The binder covers two neighbouring surfaces of a helix-turn-helix transcriptional regulator from Bdellovibrionota, one made mostly of helices and the other of β-strands. The binder itself is a three-helix miniprotein of 94 residues. All structures and outcomes here are model predictions, untested by experiment.

Target: MSKIKLQDILKVELKVRKLTLNSLAKECSIPPSVLHGWLHGTLPSAKNLHHVKTLSEHLEISIDKLLFGGRASEQQKLILFQSTFTDGKAQYKVTVEKIN

Starting binder, the first running best: SRLIAVLEEVLRHIRGMSPEELRQAHRSARRVARELRQEVIERAARGGETEATLRLARQFQRLLREMDRSPVTRESLARFVRRLIRLIREMYRL

In silico complex, binder last:
């Protein structure tokens, strides 16, 4: 499992969303200079961690994946899908969980 | 795929779902779409960036945006679940 950096994710996200760096910065209310640094390999500093949280919320990517490529590895179950059905007689519950 | 089978089961039972069940299925389908988009993003970021991976990630992103702006109805949920199944099949062909 290769290590994915914030830089790599940002490059792909800009392409997928068809955004410039400045447009993404404006959408997130993050200073463009901070995003510019991250896009060019600068690691987030302690003073900029709140900007990482904002980016995480905007892109809908967990902070663990943004900063550590998911290697922070909480054995936290994630419920991907949960739904109930009825066939007129019984009620059924289907749950799909992501375990790793 | 078992995920596709679950989504097809949602389609079969959608007529009998209560409003709460429709909302839960919509949230669940959105969560699946988000997680799969992220898996495609990560594949592209690991050096697997192709026109196919970028196009697929864009299709997931478009689906998510449409789900966010649409009222949750039987019709919209069925449409979104069918699109999600199609995208999952495309993802497995990568």
């Amino acid at each position: 499992m290769s290590k994915i950096k914030l830089q790599d994710i940002l490059k792909v996200e800009l392409k997928v969303r068809k955004l410039t760096l400045n447009s993404l910065a404006k959408e997130c209310s993050i200073p463009p200079s901070v995003l510019h640094g991250w896009l060019h390999g600068t690691l987030p500093s302690a003073k900029n961690l709140h900007h990482v949280k904002t980016l995480s919320e905007h892109l809908e990517i967990s902070i663990d994946k943004l900063l550590f490529g998911g290697r922070a590895s909480e054995q936290q179950k994630l419920i991907l899908f949960q739904s109930t059905f009825t066939d007129g007689k019984a009620q059924y519950k289907v749950t799909v969980e992501k375990i790793n | 795929s078992r995920l596709i089978a679950v989504l097809e089961e949602v389609l079969r039972h959608i007529r009998g779902m209560s409003p709460e069940e429709l909302r839960q299925a919509h949230r669940s389908a959105r969560r699946v779409a988000r997680e799969l988009r992220q898996e495609v993003i990560e594949r592209a970021a690991r050096g697997g960036e192709t026109e196919a991976t970028l196009r697929l990630a864009r299709q997931f992103q478009r689906l998510l945006r449409e789900m966010d702006r649409s009222p949750v109805t039987r019709e919209s949920l069925a449409r979104f679940v069918r699109r999600l199944i199609r995208l999952i099949r495309e993802m497995y062909r990568l």

Is Glu21Thr + Glu35Leu + Glu49Lys + Ala57Ile bad news for predicted binding? The binder's Glu21 hydrogen-bonds to target Thr84 and Gln91, Glu35 and Glu49 form salt bridges with target Lys98 and Lys15, and Ala57 rests on target Val16.

Yes, very bad news, and the starting design stays. No reliable bound arrangement emerges, so contacts cannot explain the loss, though putting a positive charge beside target Lys15 is a plausible contributor.

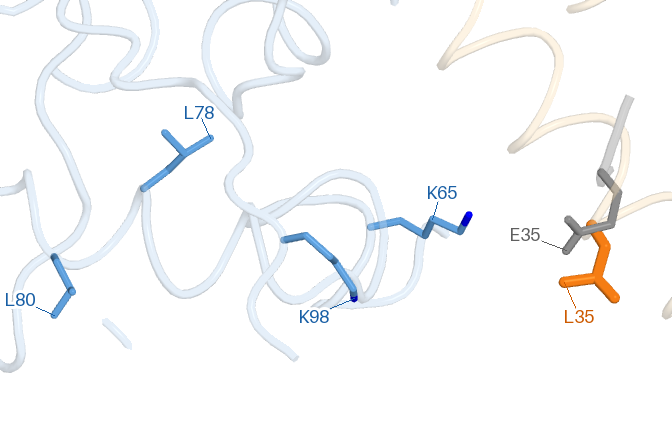
Glu35Leu near target Leu78, Leu80 and Lys98, with the old side chain gray, the new one orange and target residues blue, as in all the close-ups. Each close-up shows one of several predicted models, with close polar atoms joined by dashes; the text goes by what most predictions agree on, which may be fewer bonds.

What happens to predicted affinity with Glu9Pro + Arg34Gln + Ala44Met + Gln61Tyr? The binder's Glu9 and Gln61 only graze target Phe85 and Arg17, while Arg34 lies against target Glu60 and Ala44 against target Val12.

Predicted affinity rises, and this becomes the running best. Pro9 meets target Phe85, Gln34 hydrogen-bonds to the backbone of target Glu60, Met44 spans target Val12 and Val16, and Tyr61 lies along target Arg17. Burying more nonpolar surface probably helps, but no single edit can take the credit.

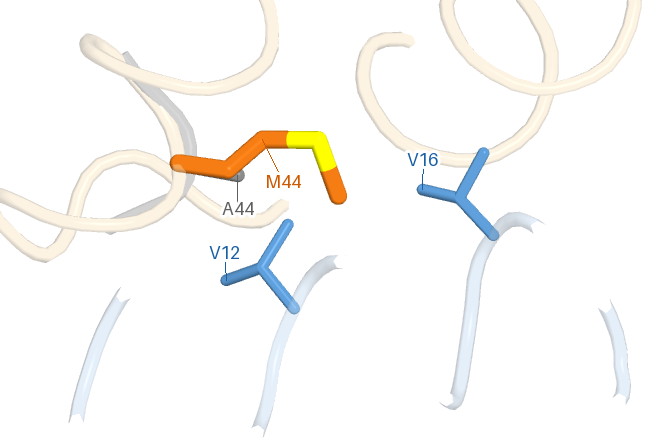
Ala44Met with target Val12 and Val16.

Is Gly16Arg + Glu35His + Arg58Gln modelled to bind more tightly or more loosely than the running best? The binder's Gly16 skims target Thr86, Glu35 touches target Leu78, Leu80 and Lys98, and Arg58 reaches target Lys15, Val16 and Lys18.

Neither; predicted binding is about the same, so the edits are dropped. Arg16 finds no lasting partner, and His35 gives up the salt bridge. Gln58 keeps a hydrogen bond to the backbone of target Lys15 without bringing positive charge near target Lys18, so loss and gain may cancel.

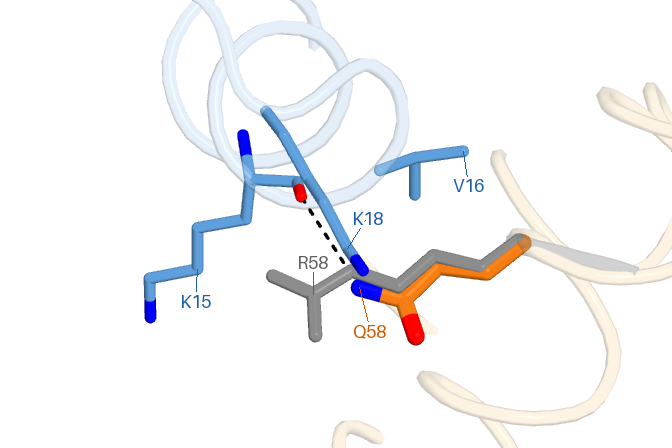
Arg58Gln with target Lys15, Val16 and Lys18.

Would you expect Ser28Gly + Gln34Ser + Arg37Pro to help the binder engage? All three old residues, in its second helix, hydrogen-bond to target backbone, at Gln82, Glu60 and Leu59 respectively. Arg37 also pairs with target Glu13.

No, it should hinder engagement severely, and it is discarded. All of those bonds vanish. Glycine and proline also tend to destabilize the middle of a helix, and this helix carries most of the interface.

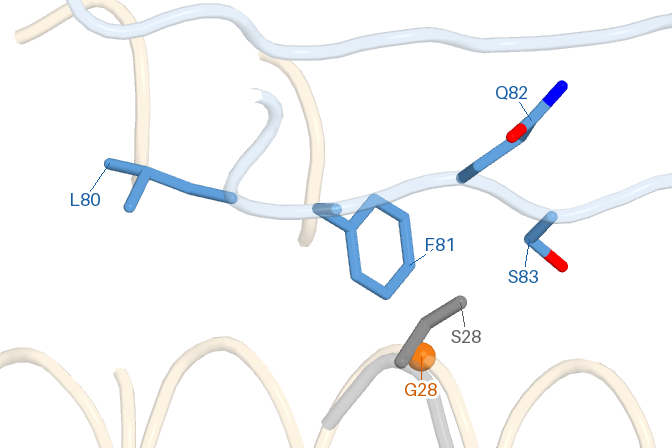
Ser28Gly with target Leu80, Phe81, Gln82 and Ser83.

How does Gln34Arg + Arg37Tyr + Arg46Ala affect computed binding strength? The binder's Gln34 holds target Glu60, Arg37 pairs with target Glu13 near the like-charged Arg17, and Arg46, in the same helix, touches target Ile4.

Computed strength is essentially unaffected, and the running best stands. Arg34 adds a salt bridge to target Glu60, while Ala46 loses contact. Tyr37 hydrogen-bonds to target Glu13 and covers target Val16, suggesting that a neutral hydrogen-bond donor can stand in for arginine.

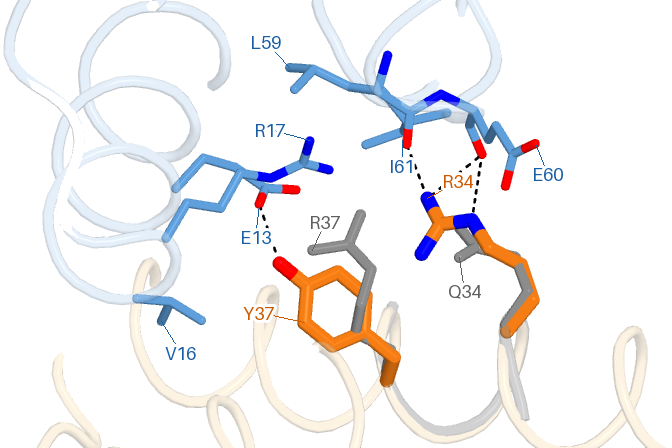
Arg37Tyr and Gln34Arg with target Glu13, Val16, Arg17, Leu59 and Glu60.

Tell me plainly, does Glu42Leu + Met44Ile + Ala45Tyr + Arg46Trp help or harm predicted binding? The binder's Glu42 touches target Ile4 and pairs with target Lys65. Met44 covers target Val12 and Val16, Ala45 meets target Asp8, and Arg46 meets target Ile4.

It harms predicted binding and is set aside. Tyr45 reaches target Lys5 and Ile9, and Trp46 reaches target Gly69 and Arg71. Those additions apparently cannot repay the lost contacts: target Ile4, the salt bridge at position 42, and Ile44's reach to target Val16.

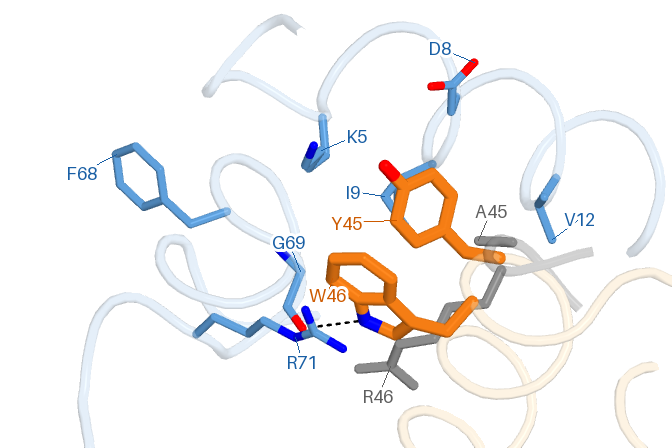
Ala45Tyr and Arg46Trp with target Lys5, Asp8, Ile9, Gly69 and Arg71.

May I ask whether Pro9Asn + Glu21Arg + Arg37Ile + Glu39Lys is bad news for modelled binding? The binder's Pro9 and Glu21 touch target Phe85 and Thr84, Arg37 bonds to target Glu13 and Leu59, and Glu39 brushes target Lys98.

Yes, modelled binding suffers badly, and the edits are rejected. The binder shifts, and none of the new residues gains a firm hold. Isoleucine cannot hydrogen-bond to target Glu13, and the added positive charge may be unwelcome near target Lys98.

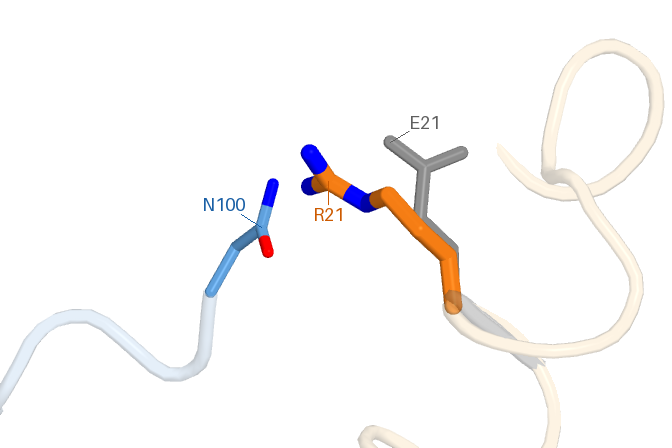
Glu21Arg with target Asn100, the old binder overlaid on the variant's pose.

What does Gln34Tyr + Glu35Met + Ile41Lys + Glu42Met do to predicted affinity? The binder's Gln34 holds target Glu60, Glu35 and Glu42 pair with target Lys98 and Lys65, and Ile41 sits on target Val12, Glu13 and Val16.

Predicted affinity falls sharply, so nothing is kept. Tyr34 preserves its contacts, but both methionines forfeit salt bridges. Lys41 gains one with target Glu13 while leaving target Val16; a charge on this greasy patch is probably costly.

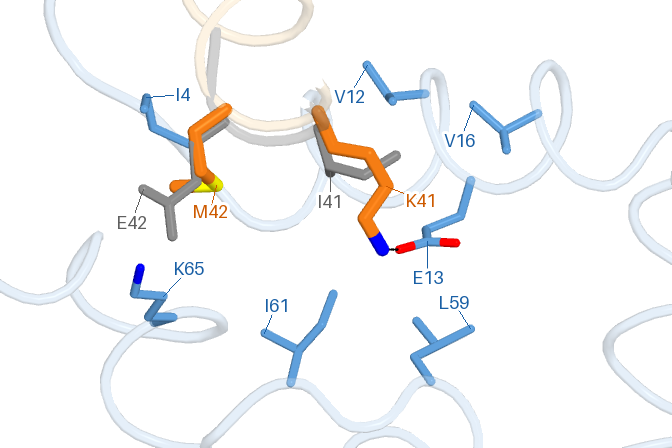
Ile41Lys and Glu42Met with target Ile4, Val12, Glu13, Val16 and Lys65.

Would you kindly tell me whether Val6Ala + Pro9Met + Glu21Gln is predicted to bind more tightly or more loosely? On the target's strands, binder Val6 touches Phe81 and Val96, binder Pro9 touches Phe85, and binder Glu21 touches Thr84.

Neither; it should bind about as well, and the running best remains. Ala6 lets go of target Val96, Met9 adds target Val94, and Gln21 hydrogen-bonds to target Thr84. This looks like an even trade.

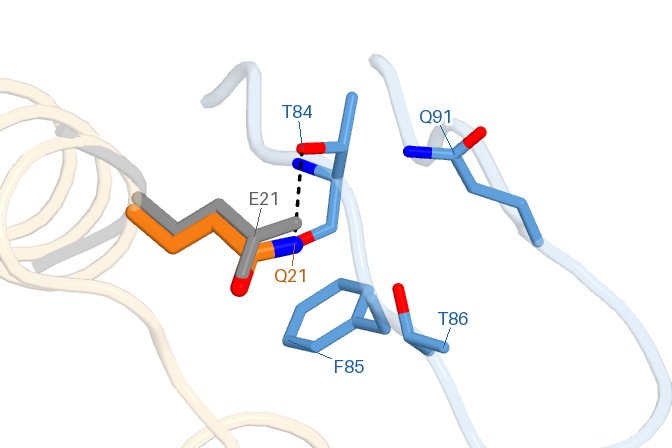
Glu21Gln with target Thr84, Phe85, Thr86 and Gln91.

Should Arg31Val + Arg37Leu + Met44Trp help engagement? The binder's Arg31 bonds to the backbone of target Ile79, Arg37 holds target Glu13 and Leu59, and Met44 covers target Val12 and Val16.

No, predicted engagement is far weaker, and the variant is dropped. The binder moves, leaving Val31 without a partner, Leu37 on target Phe68, and Trp44 against target His50, Lys53 and Ile63. Losing the polar anchors, perhaps with crowding from tryptophan, may dislodge the helix.

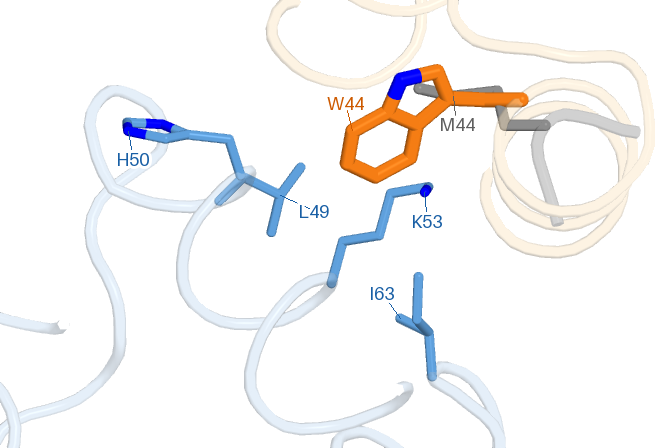
Met44Trp with target Leu49, His50, Lys53 and Ile63, the old binder overlaid on the variant's pose.

What is the impact of Leu7Ile + Gln24Tyr + Val32Trp + Gln38Tyr on computed binding strength? The binder's Leu7 touches target Phe81, Gln24 target Gln82 and Ser83, Val32 target Leu80 and Phe81, and Gln38 target Lys65.

Computed strength hardly moves, and the edits are not adopted. Ile7 keeps its partner, Tyr24 hydrogen-bonds to target Gln82, Trp32 extends to target Val96, and Tyr38 adds target Ile61. The rings fit, but contacts lost by binder Val6, Ile41 and Glu42 may offset them.

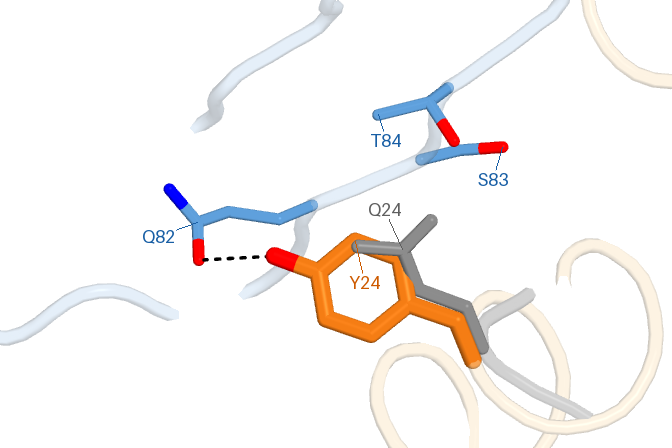
Gln24Tyr with target Gln82, Ser83 and Thr84.

Does Gln24Glu + Glu35His + Arg37Tyr help or harm predicted binding? The binder's Gln24 lies against target Gln82 and Ser83, while Glu35 and Arg37 pair with target Lys98 and Glu13.

Neither, really, so the running best holds. Glu24 hydrogen-bonds to target Thr84, His35 rests on target Leu80 and Lys98, and Tyr37 again bonds to target Glu13. Both salt bridges seem replaceable when the new residues keep their partners.

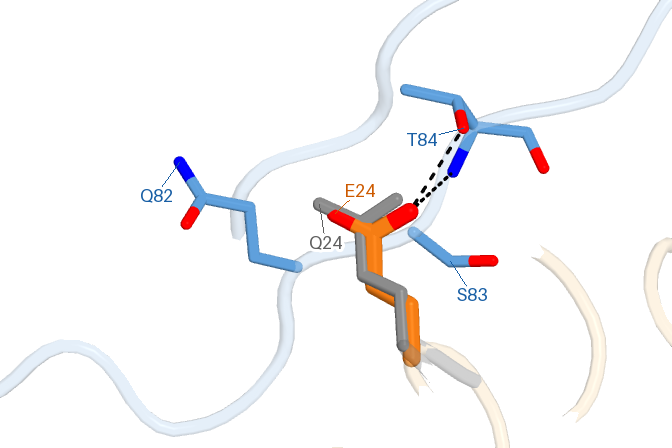
Gln24Glu with target Gln82, Ser83 and Thr84.

If you don't mind, is Val6Phe + Pro9Val + Arg30Tyr bad news for predicted binding? The binder's Val6 touches target Phe81 and Val96, Pro9 touches target Phe85, and Arg30 forms a salt bridge with target Glu60.

Yes, predicted binding weakens, and the edits are left behind. Phe6 exchanges target Phe81 for Val94, and Val9 keeps its partner. Tyr30 offers target Glu60 only a hydrogen bond, and binder Gln34 loses that residue altogether, so a looser grip there is a likely cause.

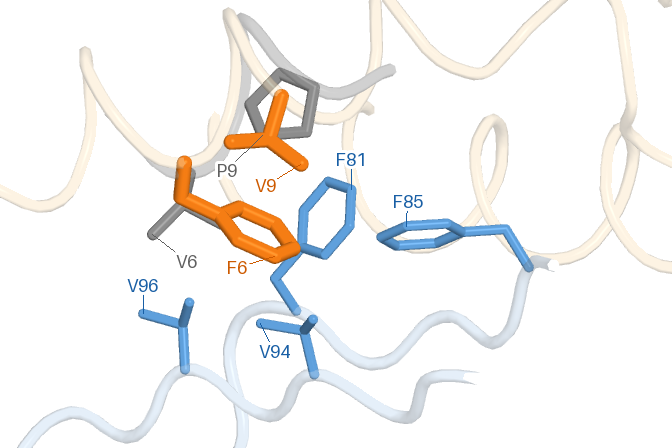
Val6Phe and Pro9Val with target Phe81, Phe85, Val94 and Val96.

What happens to modelled affinity with Val10Met + Arg37Leu + Glu49Ala + Arg58Ser? The binder's Val10 touches target Phe81, Arg37 and Glu49 pair with target Glu13 and Lys15, and Arg58 lies across target Lys15, Val16 and Lys18.

Modelled affinity falls steeply, and the variant is discarded. With no dependable complex, there are no new contacts to inspect. Removing several polar links to one target helix may be too much, and the first round also pairs loss of binder Glu49 with an uncertain pose.

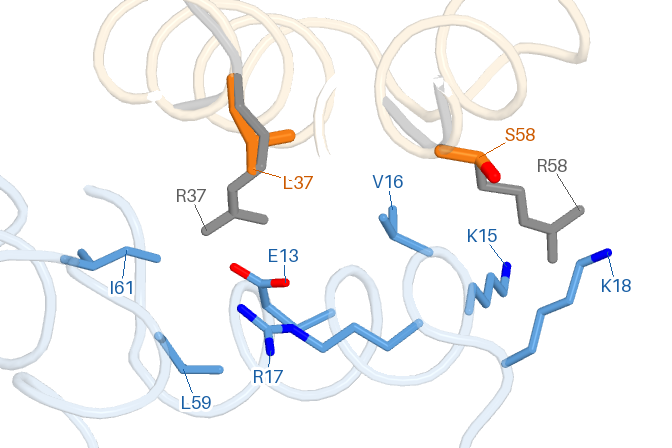
Arg37Leu and Arg58Ser with target Glu13, Lys15, Val16 and Lys18, the variant overlaid on the earlier pose.

Is Gln24Asn + Ala45Phe + Arg46Ile + Tyr61Trp expected to bind more tightly or more loosely? The binder's Gln24 touches target Gln82 and Ser83, Ala45 target Asp8, Arg46 target Ile4, and Tyr61 target Arg17.

Neither; predicted binding stays about level, and the running best is unchanged. Phe45 adds target Ile9 and Val12, and Trp61 adds target Val16, but Asn24 and Ile46 largely lose touch. The gains and losses probably balance.

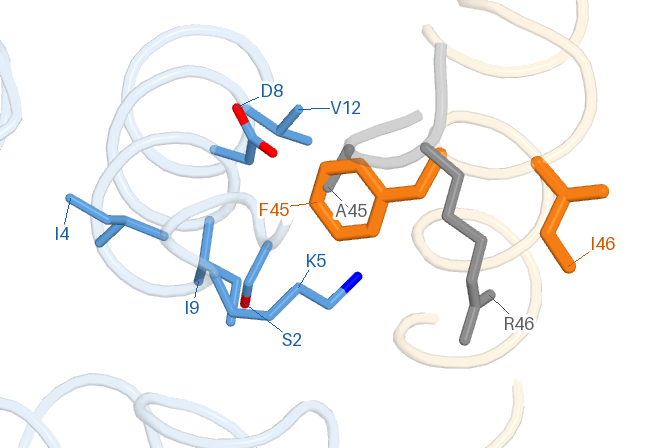
Ala45Phe and Arg46Ile with target Ile4, Asp8, Ile9 and Val12.

Would you expect Gln24Glu + Ser28Thr + Glu42Phe to aid engagement? The binder's Gln24 touches target Gln82 and Ser83, Ser28 touches target Phe81 and bonds to the target's Gln82 backbone, and Glu42 meets target Ile4 and pairs with target Lys65.

Yes, it should help, and it becomes the running best. Glu24 makes little contact, and Thr28 preserves serine's interactions. Phe42 nestles among target Ile4, Ile9, Ile61, Lys65 and Gly69. The ring seems to fill this hollow well enough to repay the salt bridge, as leucine and methionine may not, though no round tests it alone.

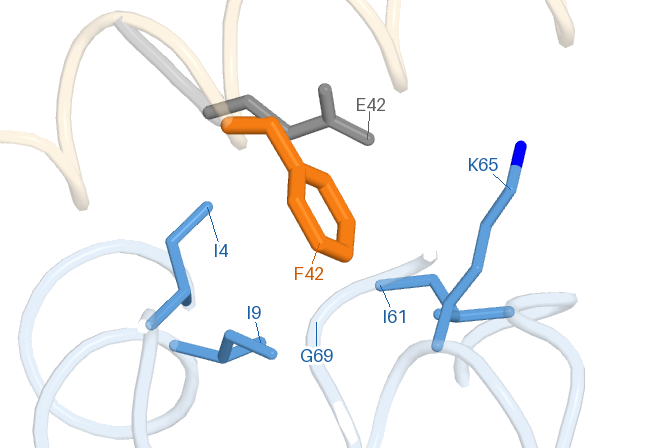
Glu42Phe with target Ile4, Ile9, Ile61, Lys65 and Gly69.

How does computed binding strength respond to Val10Gln + Gly16Arg + Arg37Tyr? The binder's Val10 touches target Phe81, Gly16 has no regular partner, and Arg37 holds target Glu13 and Leu59.

Computed strength is about the same, so the edits are passed over. Neither Gln10 nor Arg16 holds the target, while Tyr37 once more bonds to target Glu13 and covers target Val16, apparently an adequate substitute.

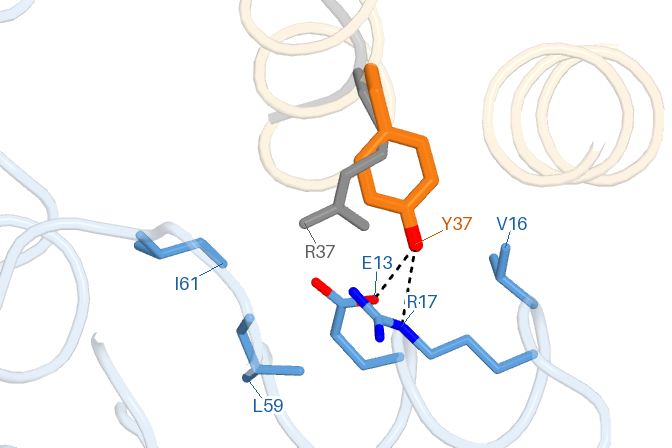
Arg37Tyr with target Glu13, Val16, Arg17, Leu59 and Ile61.

Plainly put, does Val6Ile + Met17Ser + Glu35Asp + Glu39Ala help or harm predicted binding? The binder's Val6 touches target Val96, Met17 grazes target Ser83, Glu35 lies on target Leu78 and Leu80, and Glu39 pairs with target Lys98.

Neither, really, and the running best stays. The pose changes: Ile6 meets target Phe85 and Tyr92, Asp35 target Phe81 and Ser83, and Ala39 target Leu78, while Ser17 is free. The strands may accept more than one arrangement.

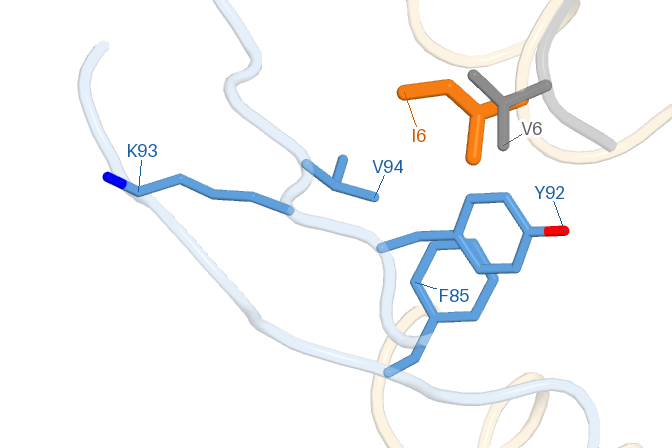
Val6Ile with target Phe85, Tyr92, Lys93 and Val94, the old binder overlaid on the variant's pose.

The best design overall carries Glu9Pro + Gln24Glu + Ser28Thr + Arg34Gln + Glu42Phe + Ala44Met + Gln61Tyr. It is predicted to bind far better than the start, with a confidently modelled interface.

Its sequence: SRLIAVLEPVLRHIRGMSPEELREAHRTARRVAQELRQEVIFRMARGGETEATLRLARQFYRLLREMDRSPVTRESLARFVRRLIRLIREMYRL

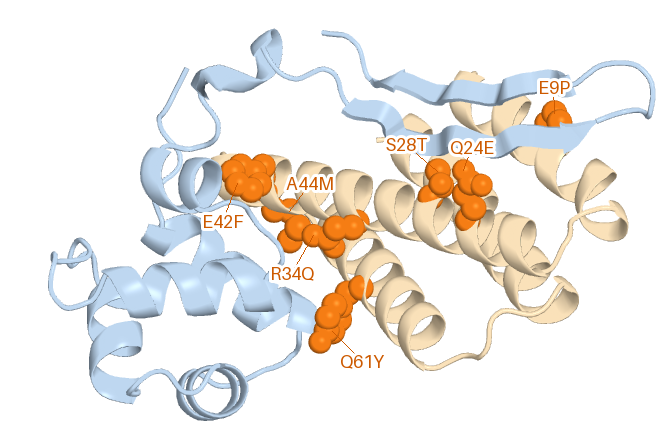
The whole final complex, with the target pale blue, the binder pale orange and side chains that differ from the start as orange spheres.

What, then, does this target want? On its helices, the predictions favor nonpolar cover: binder Ile41 and Met44 over target Val12 and Val16, binder Phe42 among target Ile4, Ile9 and Ile61, and a ring at binder position 61 against target Arg17. On its strands, they favor hydrophobic residues such as binder Leu7 and Val32 around target Leu80 and Phe81, with serine or threonine at binder position 28 bonding to the backbone of target Gln82.

They also favor matched polar partners: arginine or tyrosine at binder position 37 for target Glu13, binder Arg30 and a hydrogen-bonding residue at 34 for target Glu60, and binder Glu49 for target Lys15. They disfavor aliphatic residues at binder position 37, a charge at 41, and glycine or proline within the second helix, and extra bulk brings no predicted gain when it costs existing contacts. Because every round combines edits, each of these preferences remains an inference.